Design review of a minibinder against a sugar phosphotransferase EIIA domain

A histidine set among hydrophobic side chains is the most distinctive residue of this site. It belongs to the target, EIIA 1 of the phosphoenolpyruvate-dependent sugar phosphotransferase system of Schaalia georgiae. Nothing here has been tested at the bench: all structures and outcomes are computed.

Target sequence: MSPAVRSPLPGEAAALDSVDDPVFAGGVVGPGLALRPPTGRRLDVLAPVTGTIVKTTPHAFVVRADDGAAVLVHLGIDTVALRGQGFEAVARQGERVDAGQVVCRWDPSGALDSGLDVVSPVVVLEPVGAAIEPAIPVPSAVGAGDALFTII

Starting binder, 63 residues: SAQKKRLRLLLKNKQVAAMSPAEKKKMFDKARALLKEFGLGTKKLMDAIDQLEKLVEEEDKAQ

Predicted structure:
Amino acid sequence: MSPAVRSPLPGEAAALDSVDDPVFAGGVVGPGLALRPPTGRRLDVLAPVTGTIVKTTPHAFVVRADDGAAVLVHLGIDTVALRGQGFEAVARQGERVDAGQVVCRWDPSGALDSGLDVVSPVVVLEPVGAAIEPAIPVPSAVGAGDALFTII
Amino acid sequence: SAQKKRLRLLLKNKQVAAMSPAEKKKMFDKARALLKEFGLGTKKLMDAIDQLEKLVEEEDKAQ
């Protein structure tokens, strides 16, 4: 049984199909949930699983869990267009992290000022075969580091 | 099969159901680009996306 995927952000956990981007909402790259974070402050963004950071960009990162699952945290939609503005790297690509460890910091106000959606998918990168079970009712409030879903 | 389950969920999605074949192709191209961006452009994952796209194309032609 895989350990729970932890919420990298506080806010509202929402169904992935509510995201206005069909790559995420259609489940093309895998299953997961989305987070709607608070927008009035800079946020610590946490590793969702214990494992190794296999890739980072300013707005997104992937942690590969010890059991082999790759979990993407994607901060906002189309936020690559910000070219790193509002994001601060903390952990590095290749670094081993524990679930709940700060990976980056994010001020969503810049994305909002640019007219971008701050909803943030948390997705198991497995186009076929993966499923998740929410650990909480969806939608509902979550704290950063709370159990969000399990991989089944 | 797991692929058939994923196909059903994808085709059931309202955003996807509203797409033209050209828009669906763009969606799959974007999914491949996302996986490649994160260093996960492995043959296994690319094949999985390609297979799903083919099944969607077959469903569109059957319409």

That histidine, His74, lies in the target's strands along with Thr57, Val62, Leu72 and Leu125. The site continues over a short helical stretch from Pro22 to Gly26 and the loops on either side. The binder has four helices, and the third runs from the target's helical stretch to its strands. Each trial alters the current lead, initially the starting design, and is compared with it.

Trial 1. The change is L10Y, in the binder's first helix, where leucine rests against target Gly26. Predicted binding is weakened relative to the current lead. Tyrosine keeps the Gly26 contact and also reaches target Val28. Glycine lets a neighbor approach the backbone closely, and a rigid ring with a polar tip may fit that spot less comfortably than leucine. Leu10 stays.

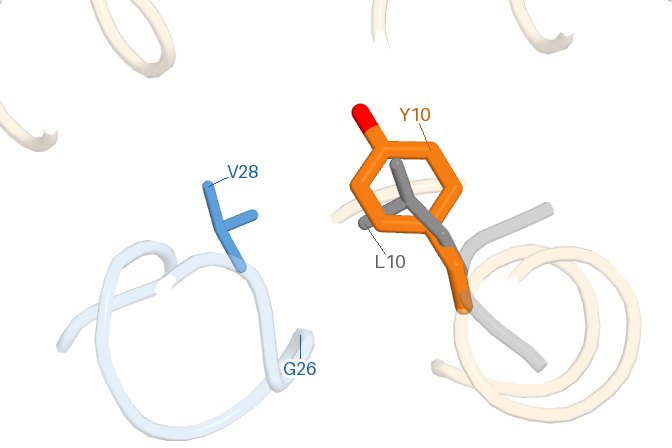
L10Y beside target Gly26 and Val28, with the old side chain in gray, the new one in orange and target residues in blue. Only one of the repeated predictions is pictured each time, with dashes for its possible hydrogen bonds; the description keeps to bonds found in a majority of the models.

Trial 2. M19F replaces a binder loop methionine that lies against target Pro22. Owing to this change, the complex is predicted to weaken. Phenylalanine touches the same proline and gains no other partner, so the contacts do not explain the loss. Aromatic rings often stack well on proline, but methionine's flexibility may matter more here. Met19 is retained.

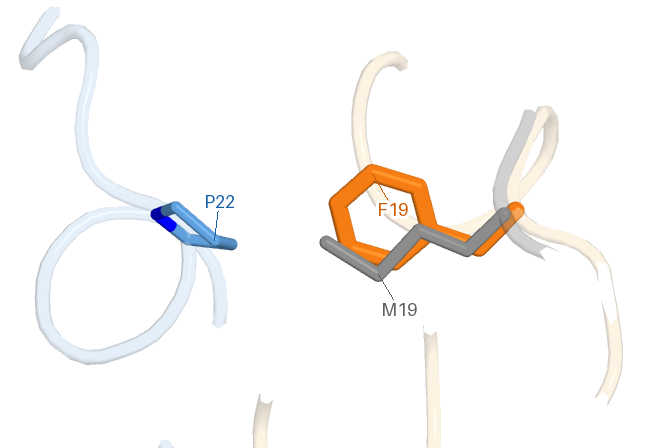
M19F next to target Pro22.

Trial 3. In A2S+N13M+F38Y, binder Ala2 starts out grazing target Gly129, and loop residue Asn13 hydrogen-bonds to the backbone of target Ala25 while touching Gly26. Phe38, in the third helix, sits among target Lys55, Thr57, Ala60, Val62 and Leu72. The binder's modelled hold on the target becomes looser. Ser2 has no lasting partner, and Met13 touches target Asp17 and Gly26 without the hydrogen bond. Tyr38 keeps Thr57 but leaves the rest of its patch to hydrogen-bond with target His59 and His74. The new bonds may not repay what is given up, though the three changes cannot be judged separately. None is kept.

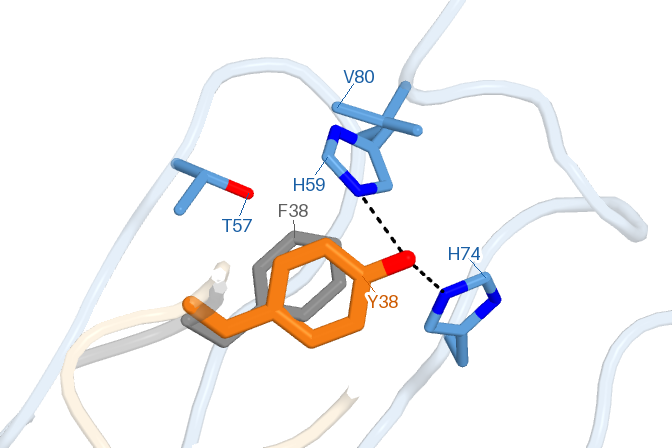
F38Y with target Thr57, His59, His74 and Val80, the old binder superimposed on the new pose.

Trial 4. L45A shortens a side chain in the binder's fourth helix that leans on target Pro127. The predicted consequence is strengthened binding. Alanine still reaches the proline, and the surrounding contacts rearrange. Binder Arg6 trades hydrogen bonds with the backbone of target Gly27 and Ala130 for one with Val28, Asn13 settles against target Ala25, and Lys44 takes over from Gln3 at target Val128. A smaller side chain plausibly lets the helices seat better. L45A enters the current lead.

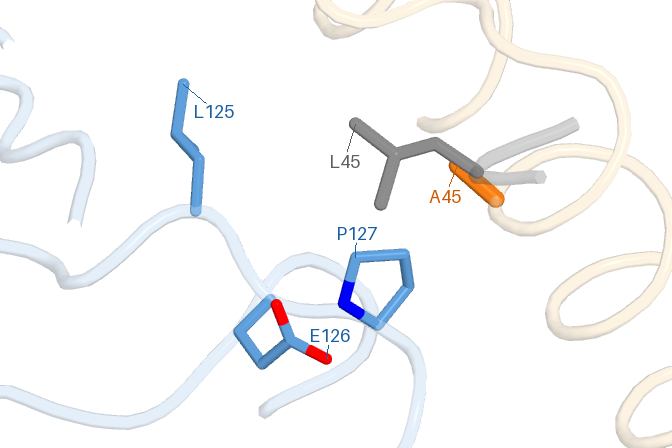
L45A alongside target Leu125, Glu126 and Pro127.

Trial 5. A2F+A31W+A45W puts aromatic rings in place of three binder alanines. Ala2 has no stable target contact, Ala31 in the third helix touches target Val28, and Ala45 touches target Pro127. Under these changes, the interface is expected to become much weaker. Phe2 finds target Val128 and Trp31 spans Val28 and Val29, but Trp45 leaves Pro127 and only skims nearby residues. Binder Phe28 and Leu35 lose hold of target Val28 and Val29, respectively. Crowding is a likely cause, although no single ring can be blamed. The alanines remain.

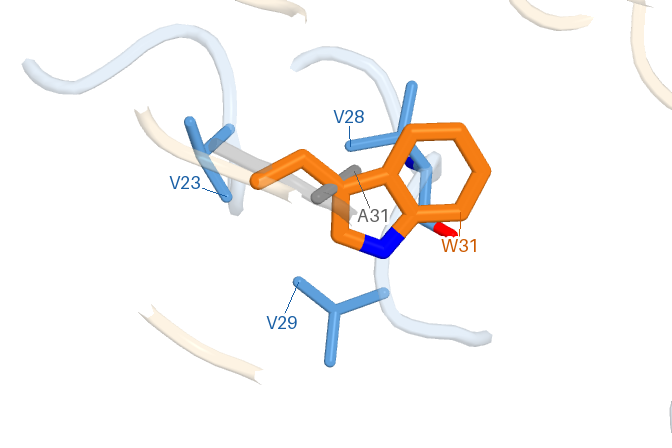
A31W near target Val23, Val28 and Val29.

Trial 6. The change is L34V, at a third-helix leucine that contacts target Phe24. Relative to the current lead, computed binding is weakened. Valine touches target Val29 instead, and neighboring binder Leu35 loses target Leu125. The shorter side chain probably cannot reach the phenylalanine, and its branching close to the backbone is also less favorable in a helix. Leu34 stays.

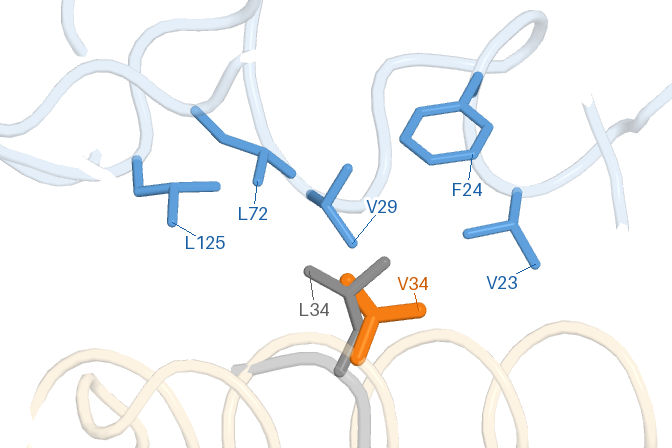
L34V among target Val23, Phe24, Val29, Leu72 and Leu125.

Trial 7. N13K+Q15Y+V16I covers the binder's first loop and second helix. Asn13 hydrogen-bonds to the backbone of target Ala25, Gln15 does the same with Val19 and Asp21 while touching Asp20, and Val16 brushes target Pro22. Owing to these changes, the modelled complex weakens sharply. Lys13 hardly reaches the target, Tyr15 lies against target Pro22 and Ala25, and Ile16 meets Gly26. The backbone hydrogen bonds of both amides are gone, as is that of binder Arg6 to target Val28. Exposed backbone seems better served by well-placed amides than by added bulk, though the individual effects are unresolved. The set is dropped.

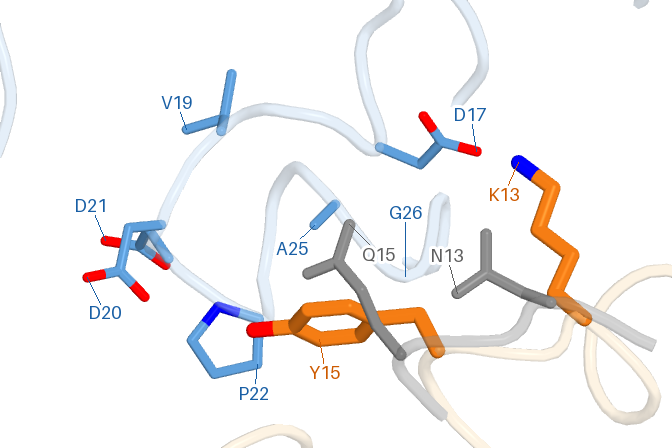
Q15Y and N13K by target Asp17, Val19 to Pro22, Ala25 and Gly26, with the old binder overlaid on the new pose.

Trial 8. L40M alters the loop after the binder's third helix, where leucine contacts target Ala70 and Leu125. The predicted effect is a tighter hold on the target. Methionine has the same partners, and binder Lys44 loses target Val128, so the contacts offer no clear explanation. A longer, unbranched side chain may simply mold itself better to this hydrophobic part of the strands. L40M is carried forward.

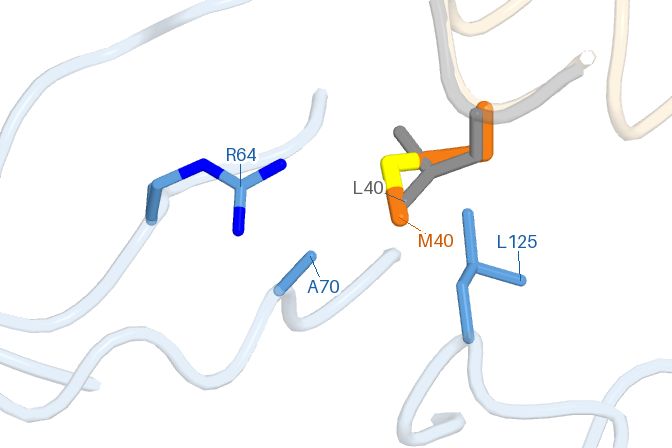
L40M with target Arg64, Ala70 and Leu125.

Trial 9. E37F replaces a third-helix glutamate that only grazes target Lys55 and Thr57. The computed consequence is binding preserved at about the same level. Phenylalanine makes fuller contact with both, but binder Phe38 loses target Thr57 and Asn13 loses its hydrogen bond to target Ala25. The gains and losses may cancel. The current lead keeps Glu37.

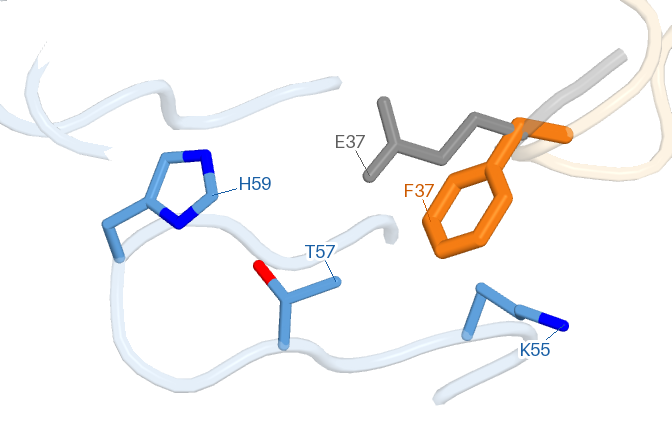
E37F beside target Lys55, Thr57 and His59.

Trial 10. L10I swaps the binder leucine over target Gly26 for its isomer. Under this change, the interface is predicted to be neither appreciably stronger nor weaker. Isoleucine shifts to target Val28, while binder Asn13 covers Gly26 and Arg6 gains a hydrogen bond to the backbone of target Ala130. Taken with L10Y, this suggests that a medium aliphatic side chain matters more than its exact partner. Leu10 remains.

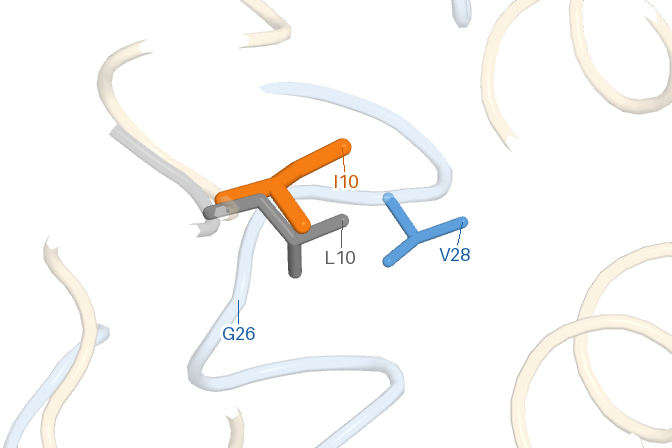
L10I near target Gly26 and Val28.

Trial 11. The change is M40E, which puts a charge where the binder's methionine meets target Ala70 and Leu125. Binding is predicted to fall below that of the current lead. Glutamate forms a salt bridge with target Arg64 but abandons both hydrophobic partners, and binder Leu35 also loses Leu125. A surface salt bridge competes with water and probably cannot make up for uncovering this patch. Met40 stays.

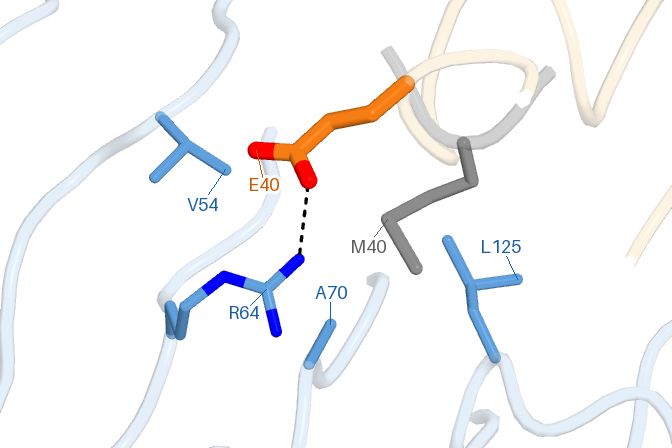
M40E amid target Val54, Arg64, Ala70 and Leu125.

Trial 12. A2R+N13P+F38E involves binder Ala2, which is clear of the target, Asn13, which hydrogen-bonds to target Ala25, and Phe38, which contacts target Lys55, Thr57, Ala60, Val62 and Leu72. Owing to this combination, the complex is expected to weaken. Arg2 finds no partner, Pro13 touches target Asp17 and Ala25 but cannot donate a hydrogen bond, and Glu38 retains only Leu72. A carboxylate in largely nonpolar surroundings is a plausible cost, as is the lost bond, but neither is isolated. All three are discarded.

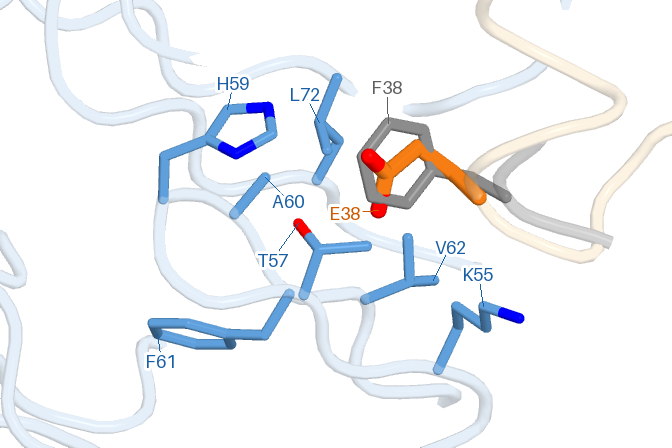
F38E with target Lys55, Thr57, His59 to Val62 and Leu72.

Trial 13. R6Y replaces a first-helix arginine that hydrogen-bonds to the backbone of target Gly27 and Pro127 and also leans on that proline. The binder's predicted hold stays about as tight as before. Tyrosine lies against target Val128 and hydrogen-bonds to the backbone of Ala130, while binder Gln3 and Leu35 pick up target Val128 and Pro127, respectively. This position appears to need a long side chain that can reach backbone, with no strict need for charge. Arg6 is retained.

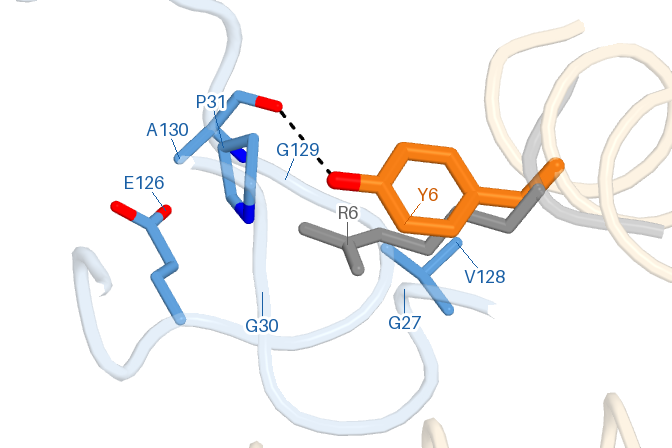
R6Y near target Gly27, Gly30, Pro31, Glu126 and Val128 to Ala130.

Trial 14. A2R+M27K+L35F changes the binder's unengaged Ala2 and two third-helix residues. Met27 covers target Pro22, Val23 and Val28, and Leu35 contacts target Val29 and Leu125. The expected consequence is greatly weakened binding. The variant cannot be placed reliably on the target, so its contacts are unknown. Lysine may bring a charge into a hydrophobic cluster, and phenylalanine may overfill the leucine's space, but both explanations are conjecture. The current lead stands.

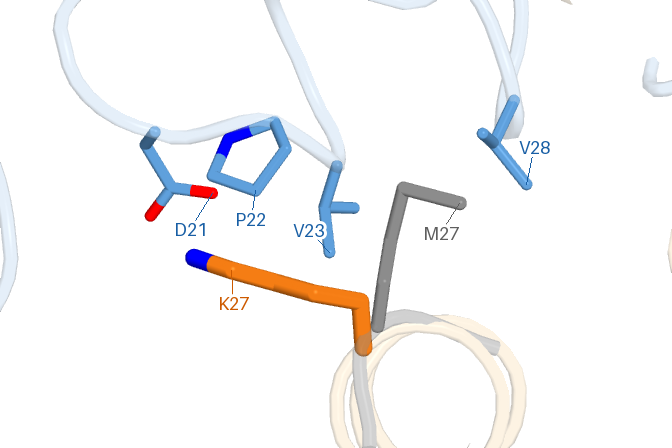
M27K by target Asp21, Pro22, Val23 and Val28, with the variant laid over the earlier design's pose.

Trial 15. In L9I+E37F+F38H, binder Leu9 in the first helix has no lasting target contact, Glu37 skims target Lys55 and Thr57, and Phe38 occupies the patch around target Val62 and Leu72. Under these changes, the modelled interface becomes stronger. Ile9 brushes target Gly26, Phe37 contacts Thr57 and Val80, and His38 keeps only Leu72. Binder Lys30 gains salt bridges with target Asp21 and Asp78, while Arg6 and Ala45 release target Pro127. E37F alone made little predicted difference, so its company seems to matter. The smaller ring at 38 may let the helix shift and bring Phe37 to Val80, though a role for Ile9 cannot be excluded. All three join the current lead.

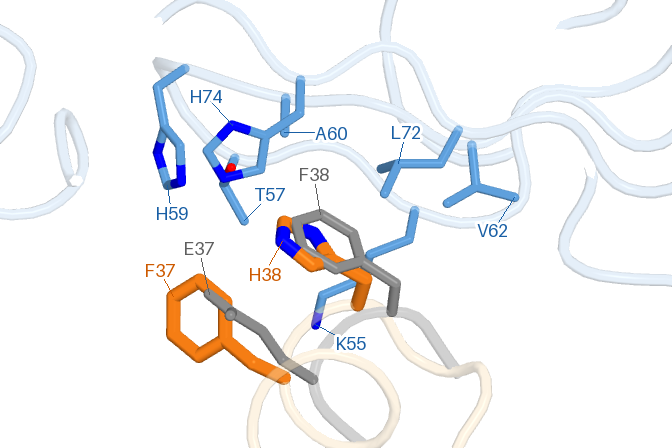
F38H and E37F with target Lys55, Thr57, His59, Ala60, Val62, Leu72 and His74.

Trial 16. The changes are N13H+Q15R+M40L. Binder Asn13 hydrogen-bonds to the backbone of target Ala25, and Gln15 to that of Val19 and Asp21, while Met40 now contacts target Val62, Ala70, Leu125 and Glu126. Predicted binding is far weaker than for the current lead. His13 moves its hydrogen bond to the backbone of target Asp17, and Arg15 engages target Asp20 through a backbone hydrogen bond and a salt bridge. Leu40 reaches only Ala70 and Leu125, and binder Met27 loses target Val28. Reversing L40M probably contributes, and the new polar contacts may draw the binder out of position. None is adopted.

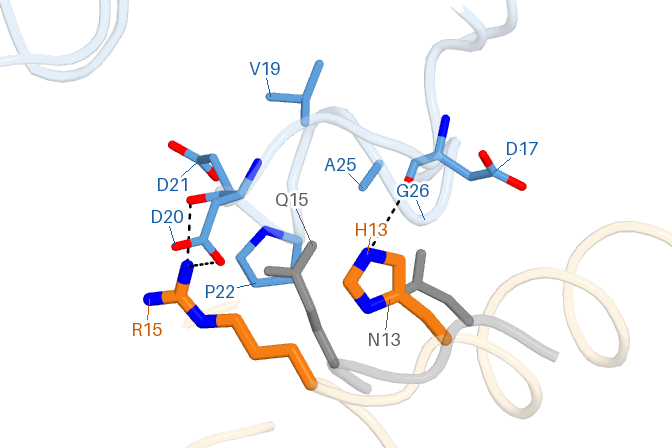
Q15R and N13H beside target Asp17, Val19 to Pro22, Ala25 and Gly26.

The best design overall comes from trial 15 and carries L9I+E37F+F38H+L40M+L45A. It is predicted to bind far better than the starting design, with a confidently modelled interface.

Final binder: SAQKKRLRILLKNKQVAAMSPAEKKKMFDKARALLKFHGMGTKKAMDAIDQLEKLVEEEDKAQ

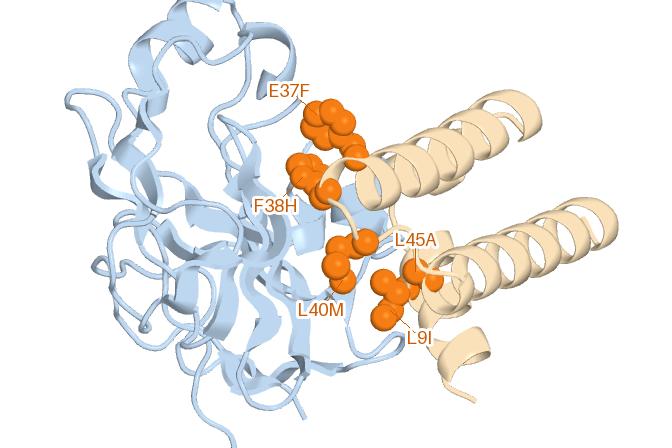
The whole final complex, with the target in pale blue, the binder in pale orange and the side chains that differ from the start as orange spheres.

The predictions favor a hydrophobic third helix in the binder. Met27, Phe28 and a small Ala31 surround target Val28, Leu34 reaches target Phe24, and Leu35 covers target Val29 and Leu125. Binder Met19 suits target Pro22, and Met40 suits the patch at target Ala70 and Leu125. Position 10 does best with leucine or isoleucine, and position 45 with alanine. Phe37 and His38 are favored together, in the company of Ile9, facing target Thr57, Val80 and Leu72.

Around this center, the predictions favor polar side chains that meet exposed target backbone: Asn13 at Ala25, Gln15 at Val19 and Asp21, and arginine or tyrosine at binder position 6. Every variant replacing Asn13 fares worse, although always alongside other changes. Binder Lys30 pairs with target Asp21 and Asp78 in the final model. The predictions argue against aromatic rings at binder positions 10 and 19, valine at 34, and giving up hydrophobic contact for a salt bridge at 40. With less certainty, since these changes come in groups, they also discourage bulk at 31, 35 and 45 and charge at 27 and 38.